A nanobody against a bacterial HicB-like antitoxin

The surface this nanobody covered was a patch of beta strands, bordered by a polar, acidic loop, with an aspartate on a helix off to one side. It belonged to a bacterial HicB-like antitoxin domain-containing protein. All the structures here were predicted, and every verdict on binding was computed from their interfaces rather than measured.

The target sequence: MERTYIGLIHKEPNSDYGVSFPDFPGCITAGDTLERARTMAAEALAIHIEGMASSGLEIPKPSSADAVVAHPDACDAIALVVVKALPEYAELQESP

The starting nanobody: EVQLVESGGGLVQAGGSLRLSCVASGITLRDRFLAWYRQPPGNERDWVATIGGGFTFYADSVKGRFTVSRDNAKNTLYLQMNSLEPEDTATYYCWDQGLSIWGQGTLVTVSS

This is the structural model for those sequences.
């Protein structure tokens, strides 16, 4: 089953469109347009998860949309991005 | 030959303050995503703070106590650390996201 994570999109006057992931501290990126920020978010998440998996770290379960909206960082968000993640770590861990 | 060199680490008492610097050579820091990470003794490297895209972001454990900043004229990344706790003891690393390059680290020891 694919996992879906929610990122927060941030914008200030004179900033890029920043993206943070409440489920993945330190997984942060940006794009100079909203569309590029969405693309960068998917790439950043994939790389972050691969790095965690290769280090033997457990991949967090996705927070619900309600939990993400309630997160303190969400008060400044202008949009959400929904990113699907590959279940490679879960599949590798399912052996008998 | 891009290099990041951290400095400013040392021994400090709990409640104290310390300012770390990361000087870059071979690359201009302006407009880049830069971060501080720390590795406590015997533990994994943990994210501390990121600056980029007009934003600063902080790990929950350091919010309100640590401030990341950049001085483009000096090509230097800073981490101002206030209200230090023994749990902040670690080797602190500066990191450039675009090139995935780490500095050598600077040790901060917070004694009680």
């Amino acid at each position: 089953m694919e996992r879906t994570y929610i990122g927060l999109i941030h914008k200030e006057p004179n900033s890029d469109y920043g993206v943070s992931f409440p489920d993945f501290p330190g997984c942060i990126t940006a794009g100079d347009t909203l569309e590029r920020a969405r693309t960068m978010a998917a790439e950043a998440l994939a790389i972050h998860i691969e790095g965690m998996a290769s280090s033997g770290l457990e991949i967090p379960k996705p927070s619900s949309a309600d939990a993400v909206v309630a997160h303190p960082d969400a008060c400044d968000a202008i949009a959400l991005v929904v990113v699907k993640a590959l279940p490679e770590y879960a599949e590798l861990q399912e052996s008998p | 030959e891009v290099q990041l060199v951290e400095s400013g680490g040392g021994l400090v008492q709990a409640g104290g303050s310390l300012r770390l610097s990361c000087v870059a050579s071979g690359i201009t820091l302006r407009d880049r995503f830069l971060a501080w990470y720390r590795q406590p003794p015997g533990n994994e490297r943990d994210w501390v703070a990121t600056i980029g895209g007009g934003f600063t972001f902080y790990a929950d454990s350091v919010k309100g106590r640590f401030t990341v900043s950049r001085d483009n004229a000096k090509n230097t990344l800073y981490l101002q650390m206030n209200s230090l706790e023994p749990e902040d003891t670690a080797t602190y690393y500066c990191w450039d996201q675009g090139l995935s390059i780490w500095g050598q680290g600077t040790l901060v020891t917070v004694s009680s």

Numbering ran sequentially along each chain, without an antibody scheme. At the start, the binder's Phe33 in CDR1 lay over the target's Ile28, Thr29 and Ala30. In CDR2, Thr50, Phe55 and Phe57 rested on the strands and the adjoining loop, while Gly53 made a backbone hydrogen bond with the target's Asp16. From the framework, Trp47 covered the target's Pro25, Gly26 and Ile28, and Lys63 formed a salt bridge with its Asp73. Gln97 in CDR3 hydrogen-bonded to the backbone of Ile28.

Each design was made from the best one so far, the incumbent, and compared with it. Every replacement was in the binder, and the residues it touched were the target's.

Design 1. We began in CDR1 with F33M, where the phenylalanine had covered Ile28, Thr29 and Ala30. The replacement was predicted to stabilize the complex, and this design became the incumbent. Methionine kept Ile28 and Thr29 but let go of Ala30. A flexible hydrophobic chain may have fitted the strand more comfortably than a rigid ring, though the contacts alone did not explain the gain.

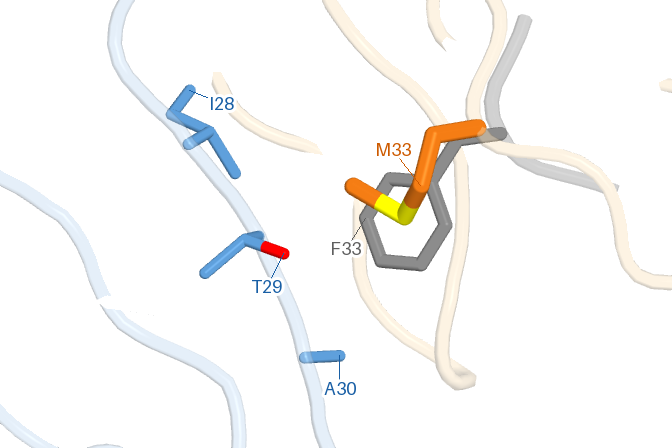
F33M beside Ile28, Thr29 and Ala30, with the old side chain in gray, the new one in orange and the target's residues in blue. Each close-up shows one of several predicted models, with close polar atoms joined by dashes; the text goes by what most predictions agree on, which may be fewer bonds.

Design 2. Next came M33L with G53R. Met33 had touched Ile28 and Thr29, and Gly53 had offered only its backbone bond to Asp16. Together they were predicted to stabilize the complex, and both were carried forward. Leu33 touched just Thr29. Arg53 kept the backbone bond, added a salt bridge to Asp16, lay against Ser15 and Asp16, and hydrogen-bonded to the backbone of Asn14 and Ser15. The binder's Phe55 meanwhile shifted from His10, Lys11 and Glu12 toward Ala30. Arginine suited this acidic loop chemically, but the credit could not be divided between the replacements.

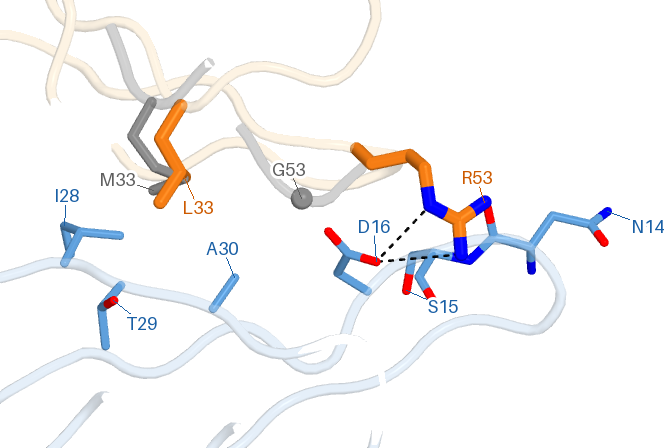
G53R and M33L, shown with the target's Asn14 to Asp16 and Ile28 to Ala30.

Design 3. F55W enlarged a CDR2 ring that now sat on Gly18 and Ala30. The prediction was a strong destabilization of the complex. Tryptophan hydrogen-bonded to Asp16 and touched Gly18 and Ile28, but the binder lost both Arg53's salt bridge and Gln97's bond to the Ile28 backbone. The bulky indole had probably made room for itself at their expense.

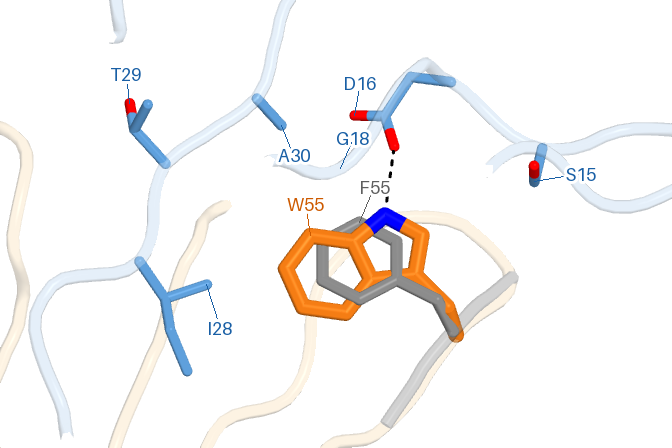
F55W among the target's Asp16, Gly18, Ile28 and Ala30.

Design 4. R53Y and Q97Y put tyrosines in place of the arginine engaging Asn14, Ser15 and Asp16 and the glutamine bonded to the Ile28 backbone. This pair was predicted to destabilize the complex severely. No reliable binding arrangement emerged, so there were no new contacts to read. Two polar attachments had been altered at once, and either or both could have been responsible.

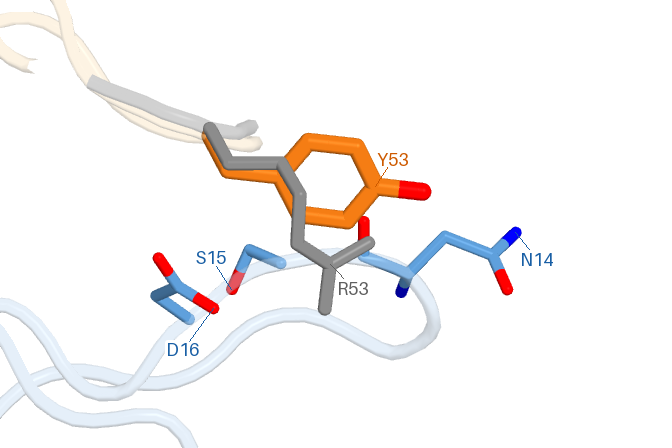
R53Y overlaid on the incumbent's pose, near the target's Asn14, Ser15 and Asp16.

Design 5. With R53S, a short, neutral side chain replaced the arginine that reached along Asn14, Ser15 and Asp16. A large loss of stability was predicted. Serine still touched Asp16 and kept the backbone bond to it, but the salt bridge and the bonds to Asn14 and Ser15 were gone. That pointed to the arginine side chain itself as an anchor.

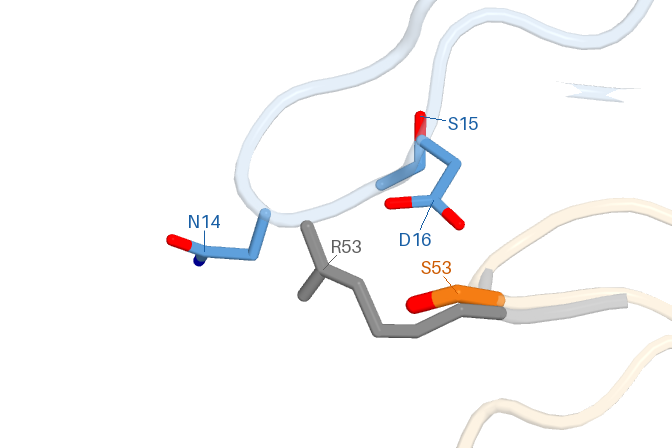
R53S next to the target's Asn14, Ser15 and Asp16.

Design 6. R53E reversed the charge of that same arginine, the salt-bridge partner of Asp16. It was predicted to destabilize the complex greatly, and the nanobody could not be placed with confidence. Glutamate could not donate arginine's hydrogen bonds, and it would presumably have been repelled by the aspartate.

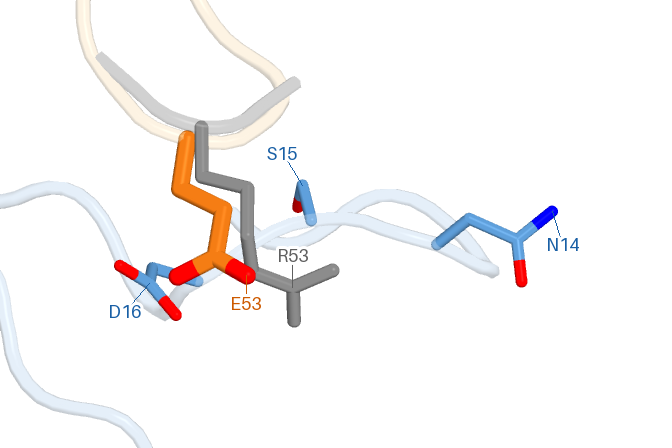
R53E superimposed on the incumbent's pose, with the target's Asn14, Ser15 and Asp16.

Design 7. F55K exchanged the ring on Gly18 and Ala30 for a long, positively charged chain. The complex was predicted to be far less stable, and its geometry was uncertain. Although the target's Glu12 and Asp16 were nearby, this position probably needed a nonpolar group, and partly burying a lysine would have been costly.

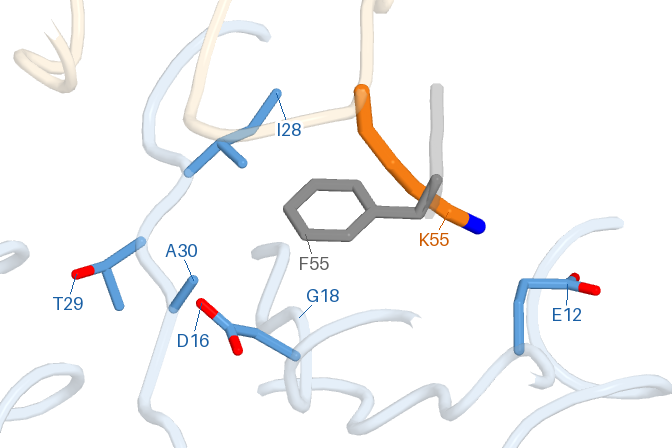
F55K with the target's Glu12, Asp16, Gly18 and Ala30.

Design 8. F55L put a branched aliphatic side chain in place of that ring on Gly18 and Ala30. It was predicted to stabilize the complex and gave us a new incumbent. Leucine settled against His10, Glu12 and Ser15, while the binder's Leu33 picked up Ala30 and its Phe57 picked up Gly18. A compact hydrophobic residue apparently fitted beside the loop and left its neighbors room on the strands.

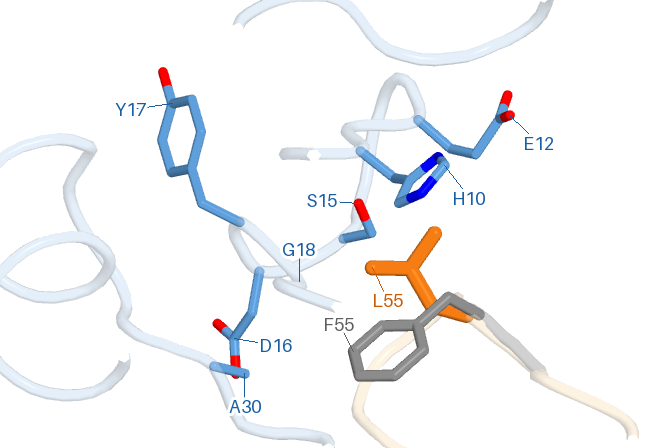
F55L amid the target's His10, Glu12, Ser15, Gly18 and Ala30.

Design 9. F57L made the same exchange two residues along CDR2, where phenylalanine spanned His10, Gly18, Ser20 and Ile28. Here the replacement was predicted to destabilize the complex sharply, and no trustworthy pose was found. Gly18, having no side chain, left a flat stretch of strand that a ring could probably cover better than leucine could.

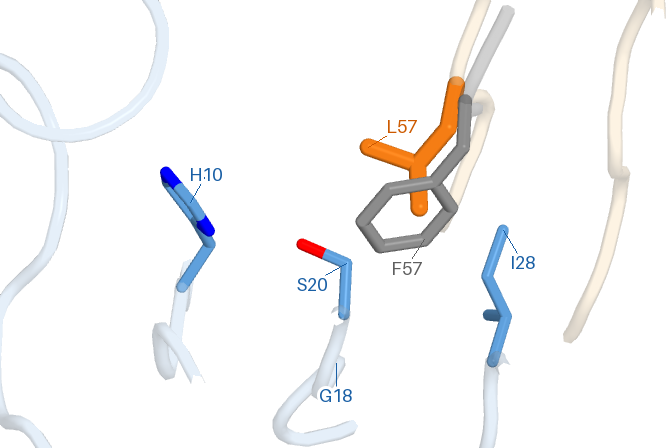
F57L facing the target's His10, Gly18, Ser20 and Ile28.

Design 10. L55I moved the branch point of the side chain lying against His10, Glu12 and Ser15. Predicted stability was essentially unchanged, and the incumbent kept its leucine. Isoleucine held on to His10 and Glu12, though not Ser15, suggesting that size and nonpolar character mattered more than exact shape.

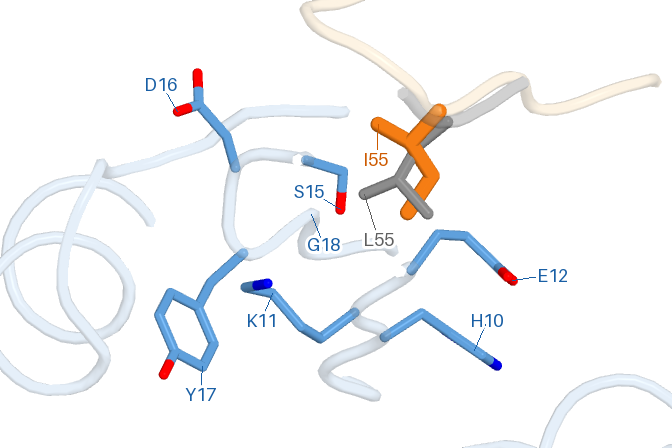
L55I alongside the target's His10, Glu12 and Ser15.

Design 11. G54E added an acidic side chain at a CDR2 glycine that only grazed Glu12 and Ser15. This was predicted to destabilize the complex heavily, leaving no dependable model of the interface. The glutamate may have been repelled by Glu12 and Asp16, or the binder's loop may have needed glycine's small size and backbone freedom.

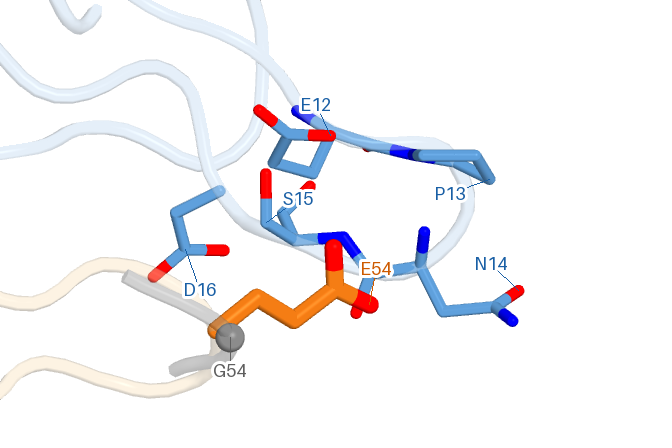
G54E laid onto the incumbent's pose, beside the target's loop from Glu12 to Asp16.

Design 12. F57W enlarged the ring that lay across His10, Gly18, Ser20 and Ile28. The predictions had it stabilizing the complex, so it took over as the incumbent. Tryptophan rested on Gly18 and Ile28 and no longer on His10 or Ser20, so the contacts did not account for the gain. A broad aromatic face may simply have covered the flat spot better, which would also fit the result with leucine.

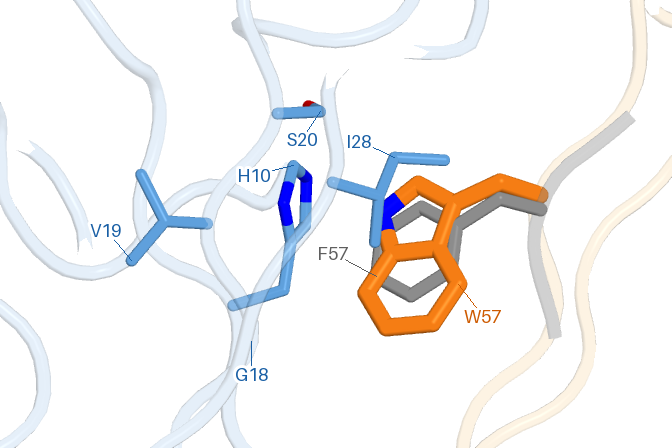
F57W over the target's His10, Gly18, Ser20 and Ile28.

Design 13. G54R and L55S changed adjacent residues, the glycine skimming Glu12 and Ser15 and the leucine against His10, Glu12 and Ser15. A major destabilization was predicted, with no convincing placement of the nanobody. Losing the glycine's flexibility or the leucine's packing could each have explained it, and this design could not separate the two.

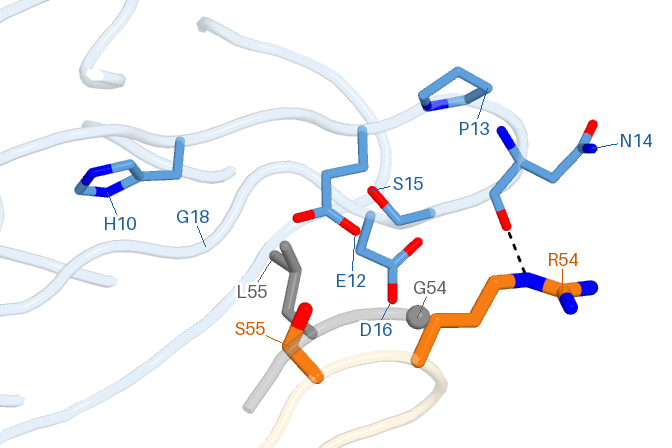
G54R and L55S near the target's His10, Glu12, Ser15 and Asp16.

Design 14. L55W tried tryptophan at position 55 again, now with Trp57 present, in place of the leucine touching His10, Glu12 and Ser15. The replacement was predicted to destabilize the complex strongly. The indole lay on Gly18 and Ala30 and hydrogen-bonded to the Asp16 backbone, while the binder's Leu33 lost Ala30. As in design 3, a new hydrogen bond seemed poor compensation for crowding the neighbors.

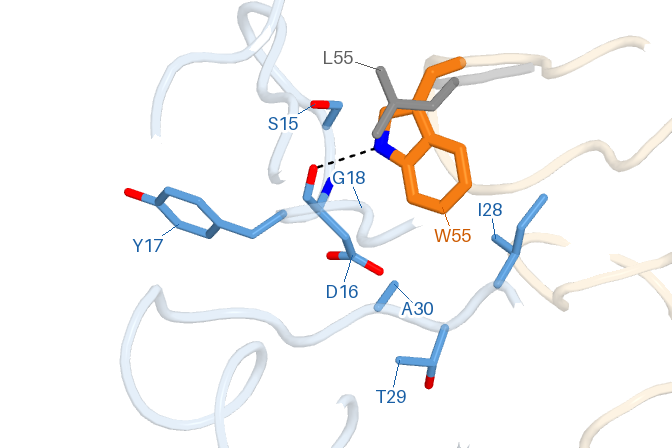
L55W with the target's Asp16, Gly18 and Ala30.

Design 15. R53Y, this time alone, replaced the arginine bound to Asn14, Ser15 and Asp16. It was predicted to destabilize the complex plainly, though not drastically. Tyrosine kept the backbone bond to Asp16 and leaned on Asp16 and Ala30, but lost the salt bridge and the other hydrogen bonds. The binder's Leu33 moved from Thr29 and Ala30 to Ile28, and its Asp60 came close to the target's like-charged Asp73. Ring packing seemed to replace only part of what arginine had supplied.

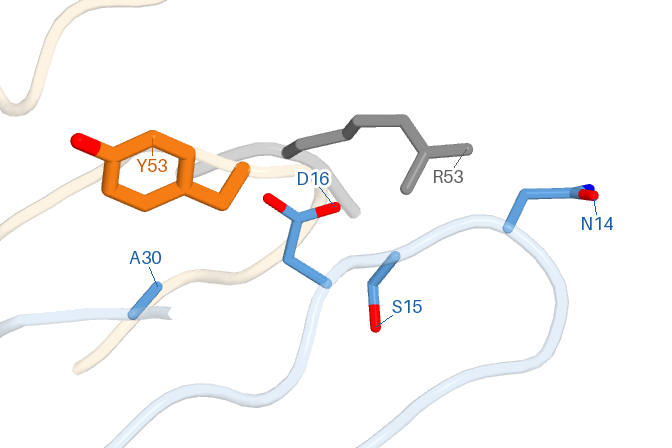
R53Y beside the target's Asn14, Ser15, Asp16 and Ala30.

Design 16. L55S, by itself, shortened the side chain that met His10, Glu12 and Ser15. Predicted stability fell steeply. Serine only brushed Ser15 and Asp16, and the binder's Leu33 lost Ala30, so the site was probably left underfilled. This replacement could therefore have accounted for design 13, leaving the effect of G54R unresolved.

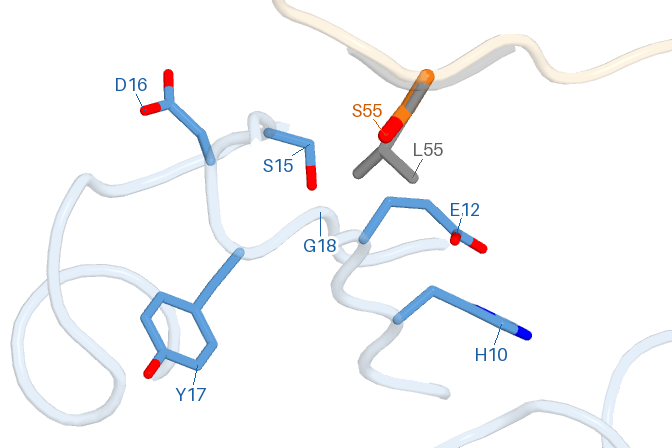
L55S near the target's His10, Glu12, Ser15 and Asp16.

Design 17. L33E and L55V replaced two leucines, one on Thr29 and Ala30 and the other on His10, Glu12 and Ser15. The combination was predicted to destabilize the complex greatly, and no credible pose remained. Glutamate may have been poorly accommodated against the strand, or valine may have been too short, but neither was tested alone.

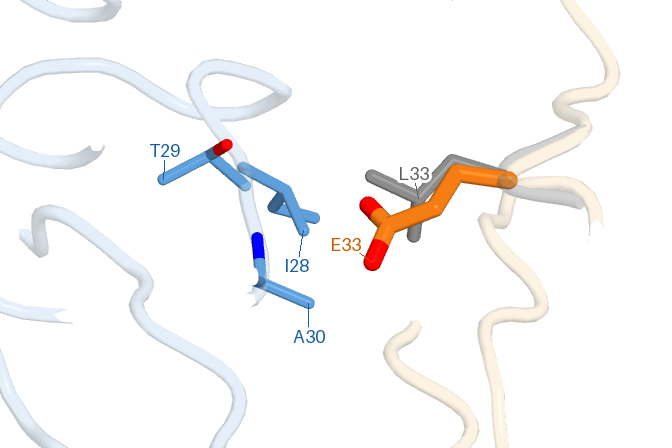
L33E overlaid on the incumbent's pose, with the target's Ile28, Thr29 and Ala30.

The best overall was design 12, which differed from the start by F33L, G53R, F55L and F57W. It was predicted to form a far more stable complex than the starting nanobody, and its interface was modelled with confidence.

Its sequence: EVQLVESGGGLVQAGGSLRLSCVASGITLRDRLLAWYRQPPGNERDWVATIGRGLTWYADSVKGRFTVSRDNAKNTLYLQMNSLEPEDTATYYCWDQGLSIWGQGTLVTVSS

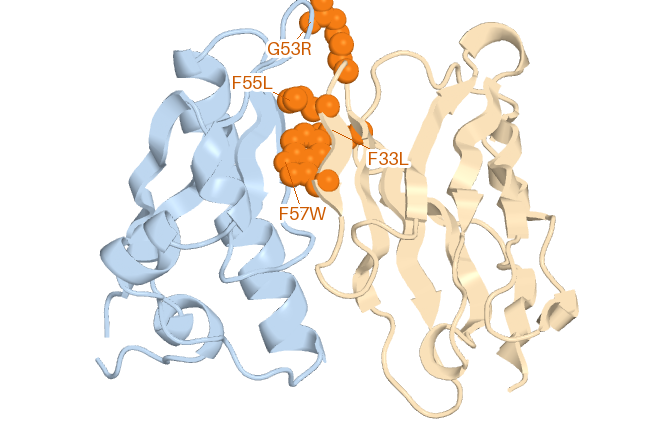
The whole final complex, with the target in pale blue, the binder in pale orange and the side chains that differ from the start as orange spheres.

So what did this target want? The predictions favored a positively charged hydrogen-bond donor at its acidic loop and well-sized hydrophobic residues over its strands. In the binder, that meant arginine at 53 to engage the target's Asn14, Ser15 and Asp16, and leucine or isoleucine at 55 against His10 and Glu12. It meant a large aromatic at 57, preferably tryptophan, over Gly18 and Ile28. Position 33 did well with a nonaromatic hydrophobic residue near Thr29, although leucine's own contribution was never isolated. The binder's Trp47, Thr50, Lys63 and Gln97 kept their starting contacts, but none was varied alone.

The predictions argued against serine, glutamate or tyrosine at 53, against tryptophan, lysine or serine at 55, and against shrinking 57 to leucine. They also favored keeping glycine at 54 and keeping acidic side chains away from the loop that carried the target's Glu12 and Asp16.